Interviewer: A phenylalanine lies among the hydrophobic strand residues of this site, on an adhesin from Morganellaceae. Here is the target: MFKYICALSVLLSGYSFSAVNNNDTGLYRDNNYNVLALAGGYNCGVYSLPKNIENIDDYNNVRIGSAVVEITPYSGDNSVMVNVNLDTGVTVTSPRLPVVNKSSTGTIYAVKNEDLFFMYGATESEGIGIFIQDEREGSEKSLRIAGCKYAKE

And the starting minibinder: SKKKKTAFVMPRDEFKILKSDVDGDMGGMDSLKEALKHISDDDIDEDNGDKPLLLYESEDAKIIKKGDLVLVILYN

Structure prediction before any mutation:
């Protein structure tokens, strides 16, 4: 009897691993009560934005597709890498994104340099949100990735 | 002399996380980091209906709120 119970427990542990996917935002709180996102994959919407608007009344986003987003923490610090696999077959991989701020309502990671602005947020209000802007001249659009749902695996 | 401009729009609630006291690296966004020191939480939370509110303006940055969105313009 106990041998079968142990074997059944192993099978239920595999089943329990599938049940982890019941948190569809992927958000959690760390020991300091900051909001973060679980490592792993997310299914998200992709929106095109006009680059470098000067008037907030010109803000407009257009849904252009979907993406699979993979979030991978770096060992030994608070930084992450974000991989965006667009449904077009294009992949955008972030540099190492350090934490900008952690709080009880969300955490923001970002890098901005001459070529790239990449911002990733995990917030209670928005879930996973990503902003990507090619800062080089000649680029005309930027991307918002949003509406993310945590996907096991 | 021609300054390079970067502009982006973000949700107000994400912007509030940027504004909270952080000594972290802003990834080369020094003008935004400086501007954030001068913006009050009350102005970010104020309900102005559909009218834009200027949160901050300098030679290096202009920040405007409308509803649940914030436009950030950085000049470098």
């Amino acid at each position: 009897m106990f041998k079968y119970i142990c074997a059944l427990s192993v099978l239920l542990s595999g089943y329990s691993f599938s049940a982890v996917n019941n948190n569809d935002t992927g958000l959690y709180r760390d020991n300091n009560y900051n909001v973060l996102a679980l490592a792993g994959g997310y299914n998200c919407g992709v929106y095109s934005l006009p680059k470098n608007i000067e008037n907030i009344d010109d803000y407009n986003n257009v849904r252009i597709g979907s993406a699979v987003v993979e979030i991978t923490p770096y060992s030994g610090d608070n930084s992450v890498m974000v991989n965006v696999n667009l449904d077009t077959g294009v992949t955008v991989t972030s540099p190492r994104l350090p934490v900008v701020n952690k709080s009880s309502t969300g955490t923001i990671y970002a890098v901005k340099n001459e070529d790239l602005f990449f911002m990733y947020g995990a917030t209670e209000s928005e879930g996973i949100g990503i902003f990507i802007q090619d800062e080089r001249e000649g680029s005309e659009k930027s991307l918002r990735i949003a509406g993310c749902k945590y996907a096991k695996e | 002399s021609k300054k390079k401009k970067t502009a982006f729009v973000m949700p107000r609630d994400e912007f509030k996380i940027l504004k909270s006291d952080v000594d972290g690296d802003m990834g080369g966004m020094d003008s935004l980091k400086e501007a954030l020191k001068h913006i009050s939480d009350d102005d970010i939370d104020e309900d102005n209906g559909d009218k834009p509110l200027l949160l901050y303006e300098s030679e290096d940055a202009k920040i405007i709120k409308k509803g649940d969105l914030v436009l950030v313009i950085l000049y470098n």

How do they meet?

Designer: The binder's first strand runs past that residue, the target's Phe131, and its first helix covers the target's Ile108. Every structure and binding change here comes from computer prediction, without measurement. Swaps are always in the binder, the partners they touch are in the target, and the reference is the best design so far.

Interviewer: Met10 rests on Met119, Glu14 touches Ile108 and pairs with Arg144, and Asp68 has no steady partner. Any binding benefit from Met10Ile + Glu14Met + Asp68Asn?

Designer: Yes, a predicted benefit, so this becomes the reference. Ile10 meets Phe131, Met14 spans Ile108, Met119 and Phe131, and Asn68 stays free. Covering that greasy patch probably outweighs the lost salt bridge.

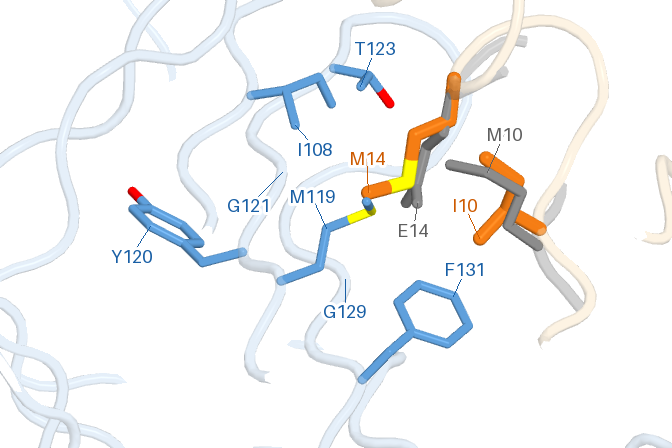
Glu14Met and Met10Ile by the target's Ile108, Met119 and Phe131, with old side chains gray, new ones orange and target residues blue. Throughout, dashed lines are the polar contacts of just the one model drawn; the discussion ignores those that don't recur across predictions.

Interviewer: Ile10 touches Phe131, Asn48 has no lasting contact, and Leu69 lies against Ile56 and Tyr59. Following Ile10Pro + Asn48Phe + Leu69Glu, how does the binder compare?

Designer: It is predicted to bind far worse, with no reliable placement on the target. Proline lacks a backbone NH and may disrupt the strand here, though the other swaps could contribute.

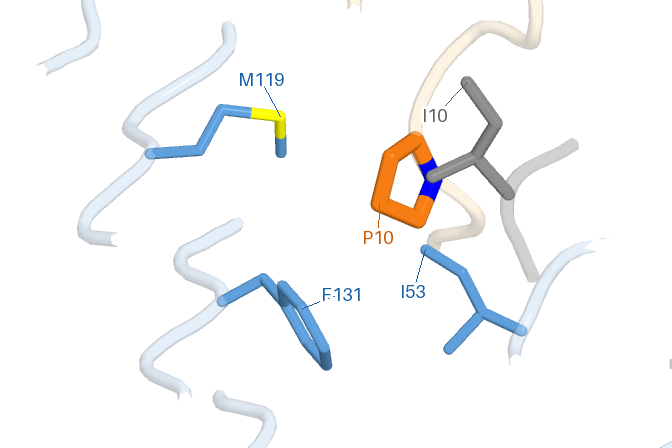
Ile10Pro with the target's Ile53, Met119 and Phe131.

Interviewer: Asp25 grazes Val99 and Val100, while Lys66 touches Ile56 and pairs with Asp57. Would Asp25Asn + Lys66Ser hold the target more firmly?

Designer: No, about as firmly in the prediction, and the reference stays. Asn25 has no steady partner, and Ser66 keeps only Ile56. The salt bridge seems dispensable here.

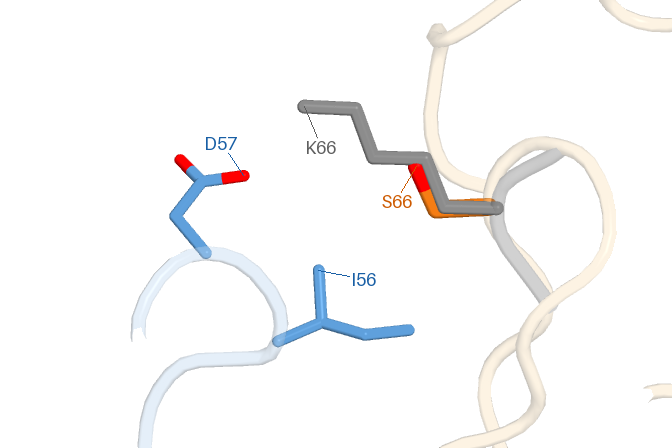
Lys66Ser beside the target's Ile56 and Asp57.

Interviewer: Lys4 leans on Glu135 and hydrogen-bonds to the backbone there and at Glu114. Lys66 still has Ile56 and Asp57. Any benefit from Lys4Thr + Lys66Pro?

Designer: None. It's a large predicted liability, and the binding position becomes uncertain. Threonine lacks lysine's reach and charge, and proline may distort the third strand. Either could be responsible.

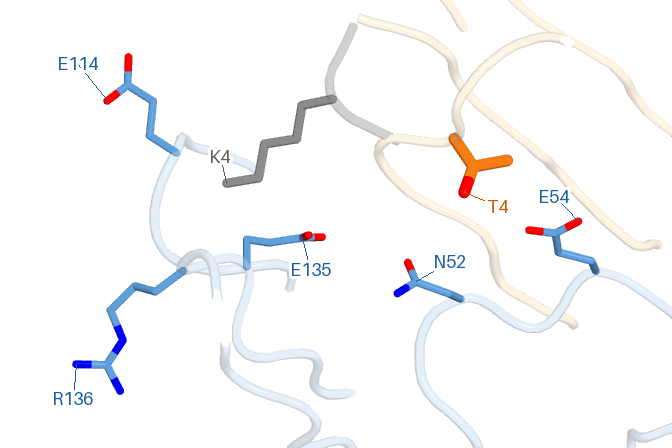
Lys4Thr, overlaid on the earlier pose, near the target's Glu114 and Glu135.

Interviewer: Ile10 sits against Phe131, and Asp25 skims Val99 and Val100. Where does Ile10Thr + Asp25Arg leave the binder?

Designer: Far below the reference in predicted binding. Arg25 reaches Val100, but Thr10 has no steady contact. A small polar residue probably covers Phe131 poorly, although arginine's effect can't be separated out.

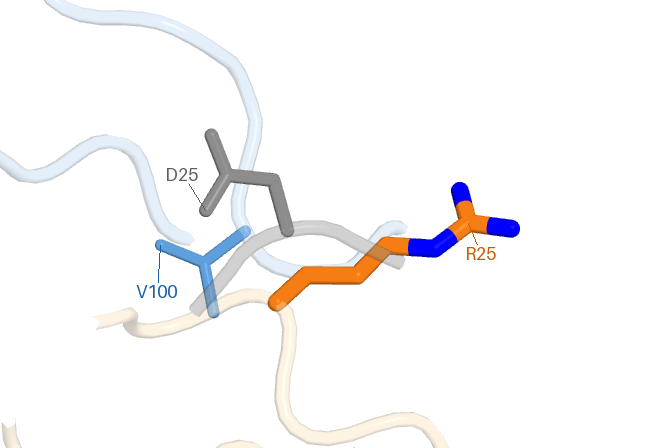
Asp25Arg next to the target's Val100.

Interviewer: Ile17 touches Gly106, Ile108 and Thr123, its backbone bonding to Asn101. Val70 brushes Ile56, and Leu74 rests on Lys112. Would Ile17Val + Val70Asn + Leu74Gln tighten the grip?

Designer: No, the modelled grip is much weaker. Val17 trades Thr123 for other neighbors, Asn70 makes no steady contact, and Gln74 only grazes Lys112. Making two hydrophobic strand residues polar may unsettle the binder's sheet.

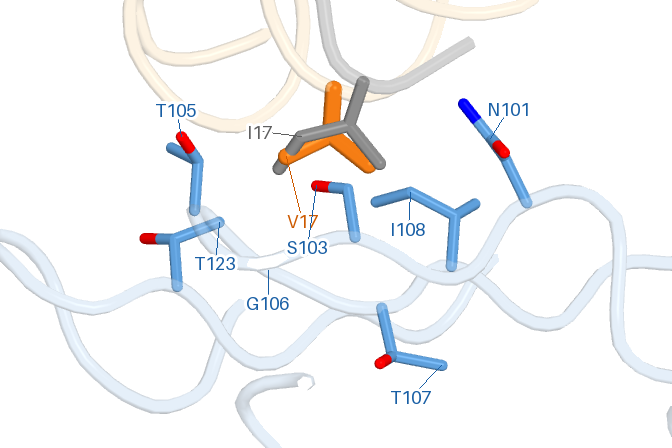
Ile17Val among the target's Asn101, Gly106, Ile108 and Thr123.

Interviewer: Gly27 makes a backbone hydrogen bond with Lys112, and Leu69 contacts Ile56 and Tyr59. Any benefit from Gly27Asn + Leu69Glu?

Designer: None, it's a predicted liability. Asn27 keeps that bond, touches Pro98 and bonds to Ala110's backbone. Glu69 retains Tyr59 but loses Ile56, as does the binder's Val9. That thinner hydrophobic contact may be the cost.

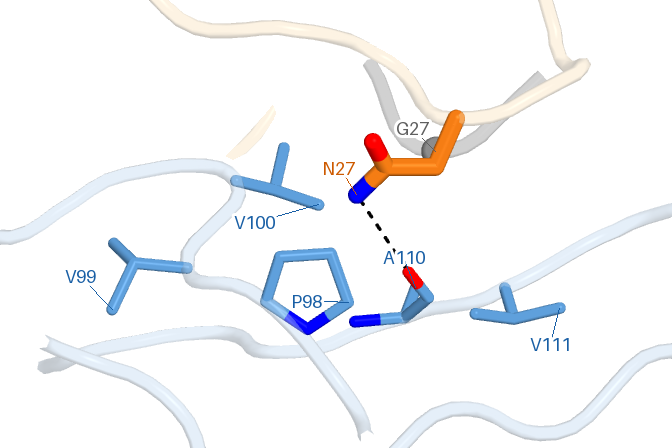
Gly27Asn near the target's Pro98 and Ala110.

Interviewer: Asp13 touches and hydrogen-bonds to Ser125, and Gly27 has its backbone link to Lys112. How does Asp13Glu + Gly27Asn compare?

Designer: It is predicted to bind better and becomes the reference. Glu13 touches Ser125 without the hydrogen bond, while Asn27 again adds Pro98 and Ala110. The amide plausibly anchors the loop, but its opposite outcomes show that the accompanying swaps matter.

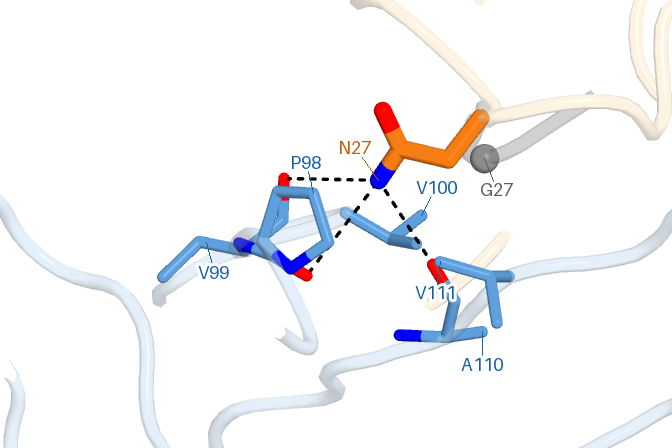
Gly27Asn with the target's Pro98, Val100 and Ala110.

Interviewer: Asn27 now engages Pro98, Ala110 and Lys112, and Leu69 touches Tyr59. Would Asn27Asp + Leu69Phe hold on more firmly?

Designer: No, less firmly by prediction. Phe69 still meets Tyr59, but Asp27 merely brushes Lys112. Aspartate has asparagine's shape without its side-chain hydrogen-bond donor, which may explain losing Ala110's backbone.

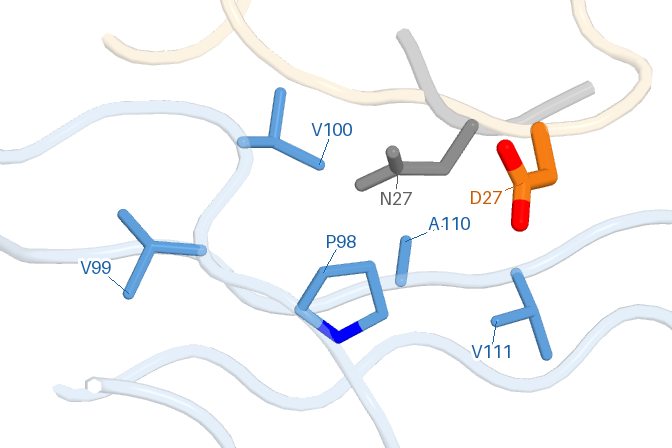
Asn27Asp facing the target's Pro98 and Ala110.

Interviewer: Asn27 has those same partners, and Leu74 lies against Lys112. Any benefit from Asn27Ser + Leu74Gln?

Designer: None, the predicted loss is large. Ser27 hardly reaches Lys112, Gln74 has no steady partner, and the binder's Ile10 and Met14 leave Phe131. Weaker support around Lys112 may let the binder shift. Both designs with Gln74 fare badly, though it never appears alone.

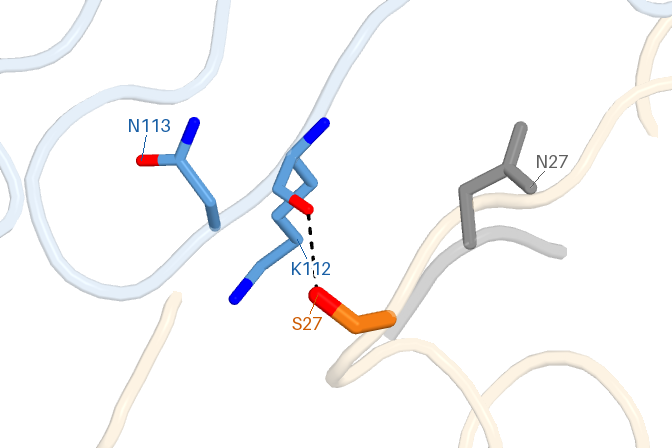
Asn27Ser near the target's Lys112 and Asn113, with the old binder overlaid on the new pose.

Interviewer: Asp21 just grazes Asn101, and Asn76 hydrogen-bonds to Lys112. Following Asp21Asn + Asn76Asp, how does binding compare?

Designer: It is predicted to improve, and both swaps carry forward. Asn21 contacts Val100 and Asn101 and bonds to Val100's backbone, while Asp76 forms a salt bridge with Lys112. Each seems to suit its partner, a donor for backbone oxygen and an acid for lysine, so either could help.

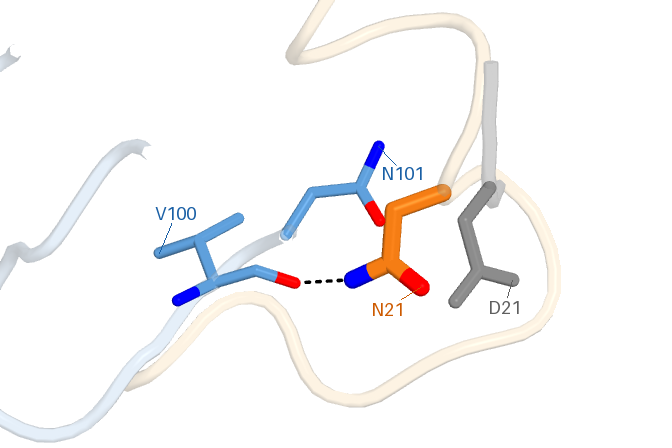
Asp21Asn beside the target's Val100 and Asn101.

Interviewer: Ile10 touches Phe131, and Asp76 pairs with Lys112. Asn27 contacts Pro98 and Val100 and bonds to the backbone of Pro98, Val99, Ala110 and Lys112. Would Ile10Met + Asn27Gly + Asp76Asn hold more firmly?

Designer: No, far less firmly in the model. Met10 touches both Met119 and Phe131, but Gly27 keeps only the Lys112 bond, and Asn76 replaces the salt bridge with a hydrogen bond. Losing the loop's network and the charge pair probably hurts.

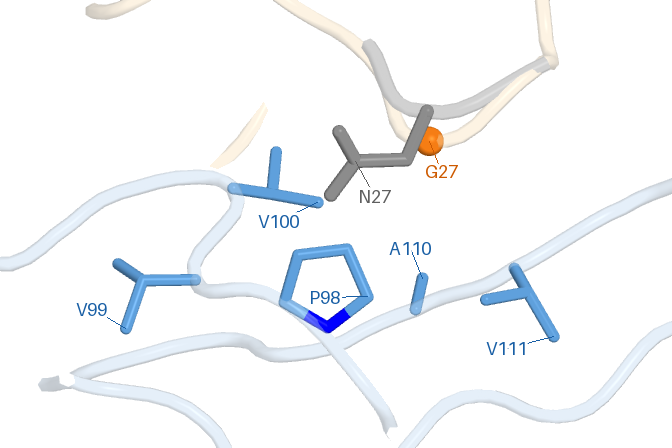
Asn27Gly by the target's Pro98, Val99 and Ala110.

Interviewer: Lys5 pairs with Glu54, Lys66 has Ile56 and Asp57, and Ile73 skims Ile53 and Glu54. Any benefit from Lys5His + Lys66Trp + Ile73Arg?

Designer: None, it's a predicted liability. His5 and Arg73 hydrogen-bond to Asn52, Arg73 takes over the Glu54 salt bridge, and Trp66 keeps only Ile56. Since Ser66 gives up Asp57 without apparent cost, that loss is an unconvincing explanation, and the cause stays unclear.

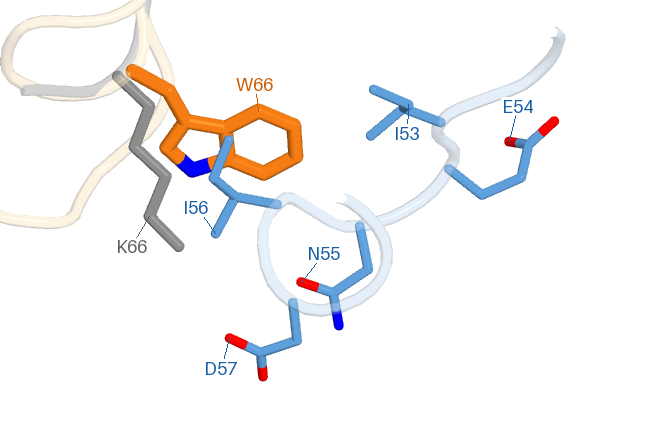
Lys66Trp near the target's Ile56 and Asp57.

Interviewer: Ala7 touches Ile53 and bonds through its backbone to Gln133. Glu13 rests on Ser125, and Leu69 on Tyr59. How does Ala7Pro + Glu13Thr + Leu69Glu compare?

Designer: It is predicted to bind better, making it the reference. Pro7 keeps the bond and nestles among Leu49, Lys51, Ile53 and Gln133. Thr13 hydrogen-bonds to Ser125, and Glu69 retains Tyr59. The ring's fit and the restored Ser125 bond are plausible reasons. Glu69, present earlier in weaker designs, may simply be tolerated here.

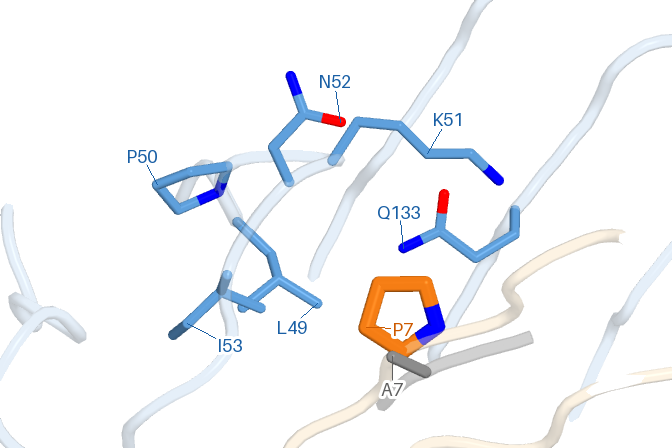
Ala7Pro among the target's Leu49, Lys51, Ile53 and Gln133.

Interviewer: Lys5 pairs with Glu54 and bonds to the backbone of Asn52 and Ile53. Thr6 touches Lys112, Phe117 and Gln133, and Met26 grazes Val100. Would Lys5Ser + Thr6Phe + Met26Ile strengthen the hold?

Designer: No, the predicted hold is much weaker. Ile26 settles on Val100, but Ser5 only brushes Asn52 and Phe6 keeps just Lys112. Serine probably can't replace lysine's reach and charge, and phenylalanine may be too bulky.

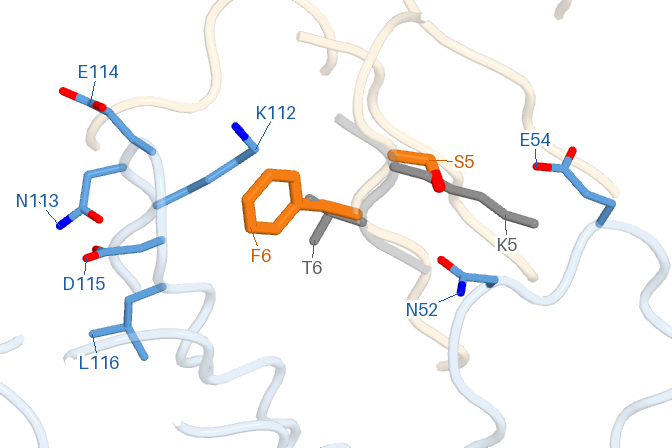
Thr6Phe and Lys5Ser with the target's Asn52, Glu54 and Lys112.

Interviewer: Asp25 skims Val100, and Lys66 contacts Ile56 and Asp57. Any benefit from Asp25Val + Lys66Arg?

Designer: None, it's a large predicted liability. Val25 still only skims Val100, while Arg66 keeps lysine's contacts and adds bonds to the backbone of Ile56 and Tyr59. Those local contacts don't explain the drop. Elsewhere, the binder's Pro7 loses contact with Leu49, and its Asn21 loses the Val100 bond.

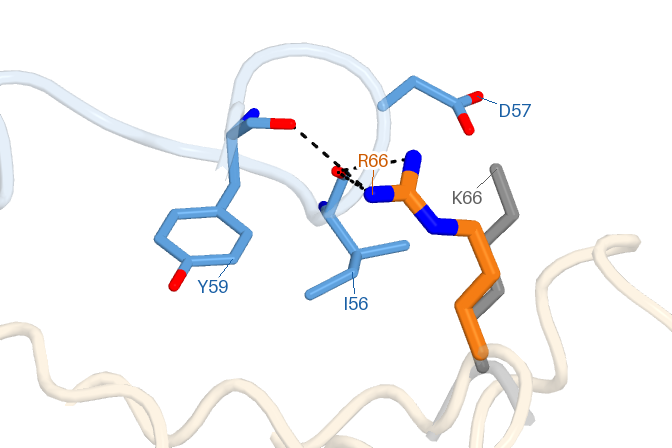
Lys66Arg alongside the target's Ile56, Asp57 and Tyr59.

Interviewer: Lys5 engages Asn52, Ile53 and Glu54, Pro7 sits between Leu49, Lys51, Ile53 and Gln133, and Phe8 touches Phe117. How does Lys5Thr + Pro7Ser + Phe8Leu compare?

Designer: It is predicted to bind worse. Leu8 reaches Phe117, Met119 and Phe131, and Ser7 bonds to the backbone of Lys51 and Ile53, but Thr5 scarcely meets Asn52. Those gains apparently don't repay losing the ring's fit and the Glu54 salt bridge.

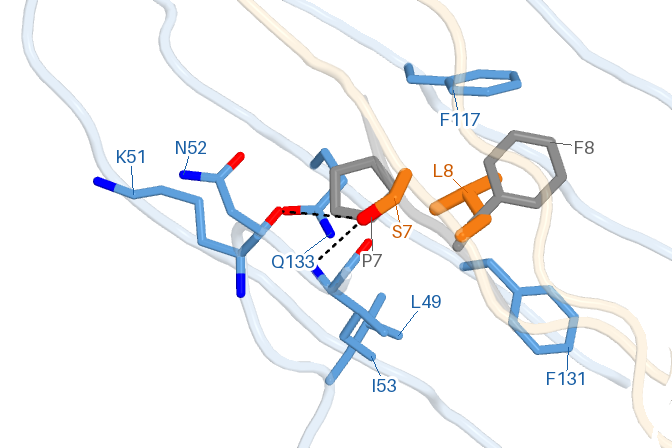
Pro7Ser and Phe8Leu near the target's Lys51, Ile53, Phe117 and Phe131.

Interviewer: Which design comes out best overall?

Designer: The one completed by Ala7Pro + Glu13Thr + Leu69Glu. It also carries Ile10, Met14, Asn21, Asn27, Asn68 and Asp76, and is predicted to bind far better than the start, with a confidently modelled interface.

Its sequence is: SKKKKTPFVIPRTMFKILKSNVDGDMNGMDSLKEALKHISDDDIDEDNGDKPLLLYESEDAKIIKKGNEVLVILYD

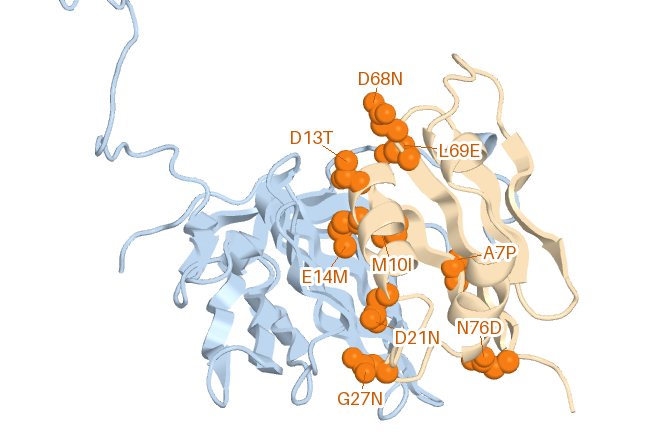
The final complex, with the target pale blue, the binder pale orange and side chains that differ from the start as orange spheres.

Interviewer: So what does this target want from a binder?

Designer: The predictions favor hydrophobic cover over the target's Ile108, Met119 and Phe131, supplied by the binder's Ile10, Met14, Ile17 and Leu18. Along the first strand, they favor a compact Pro7 beside the target's Leu49 and Ile53, with Phe8 against its Phe117.

Around that core, they favor amides at binder positions 21 and 27 that bond to target backbone, and Thr13 facing the target's Ser125. Charges should complement each other, with the binder's Lys4 and Lys5 at the target's Glu135 and Glu54, and Asp76 at its Lys112, beside the binder's Leu74.

Because the swaps come in groups, the warnings are tentative. The predictions argue against proline at binder positions 10 or 66, threonine at 10, glutamine at 74, replacing Lys5 or Asn27, and assuming that extra contacts alone mean a firmer hold.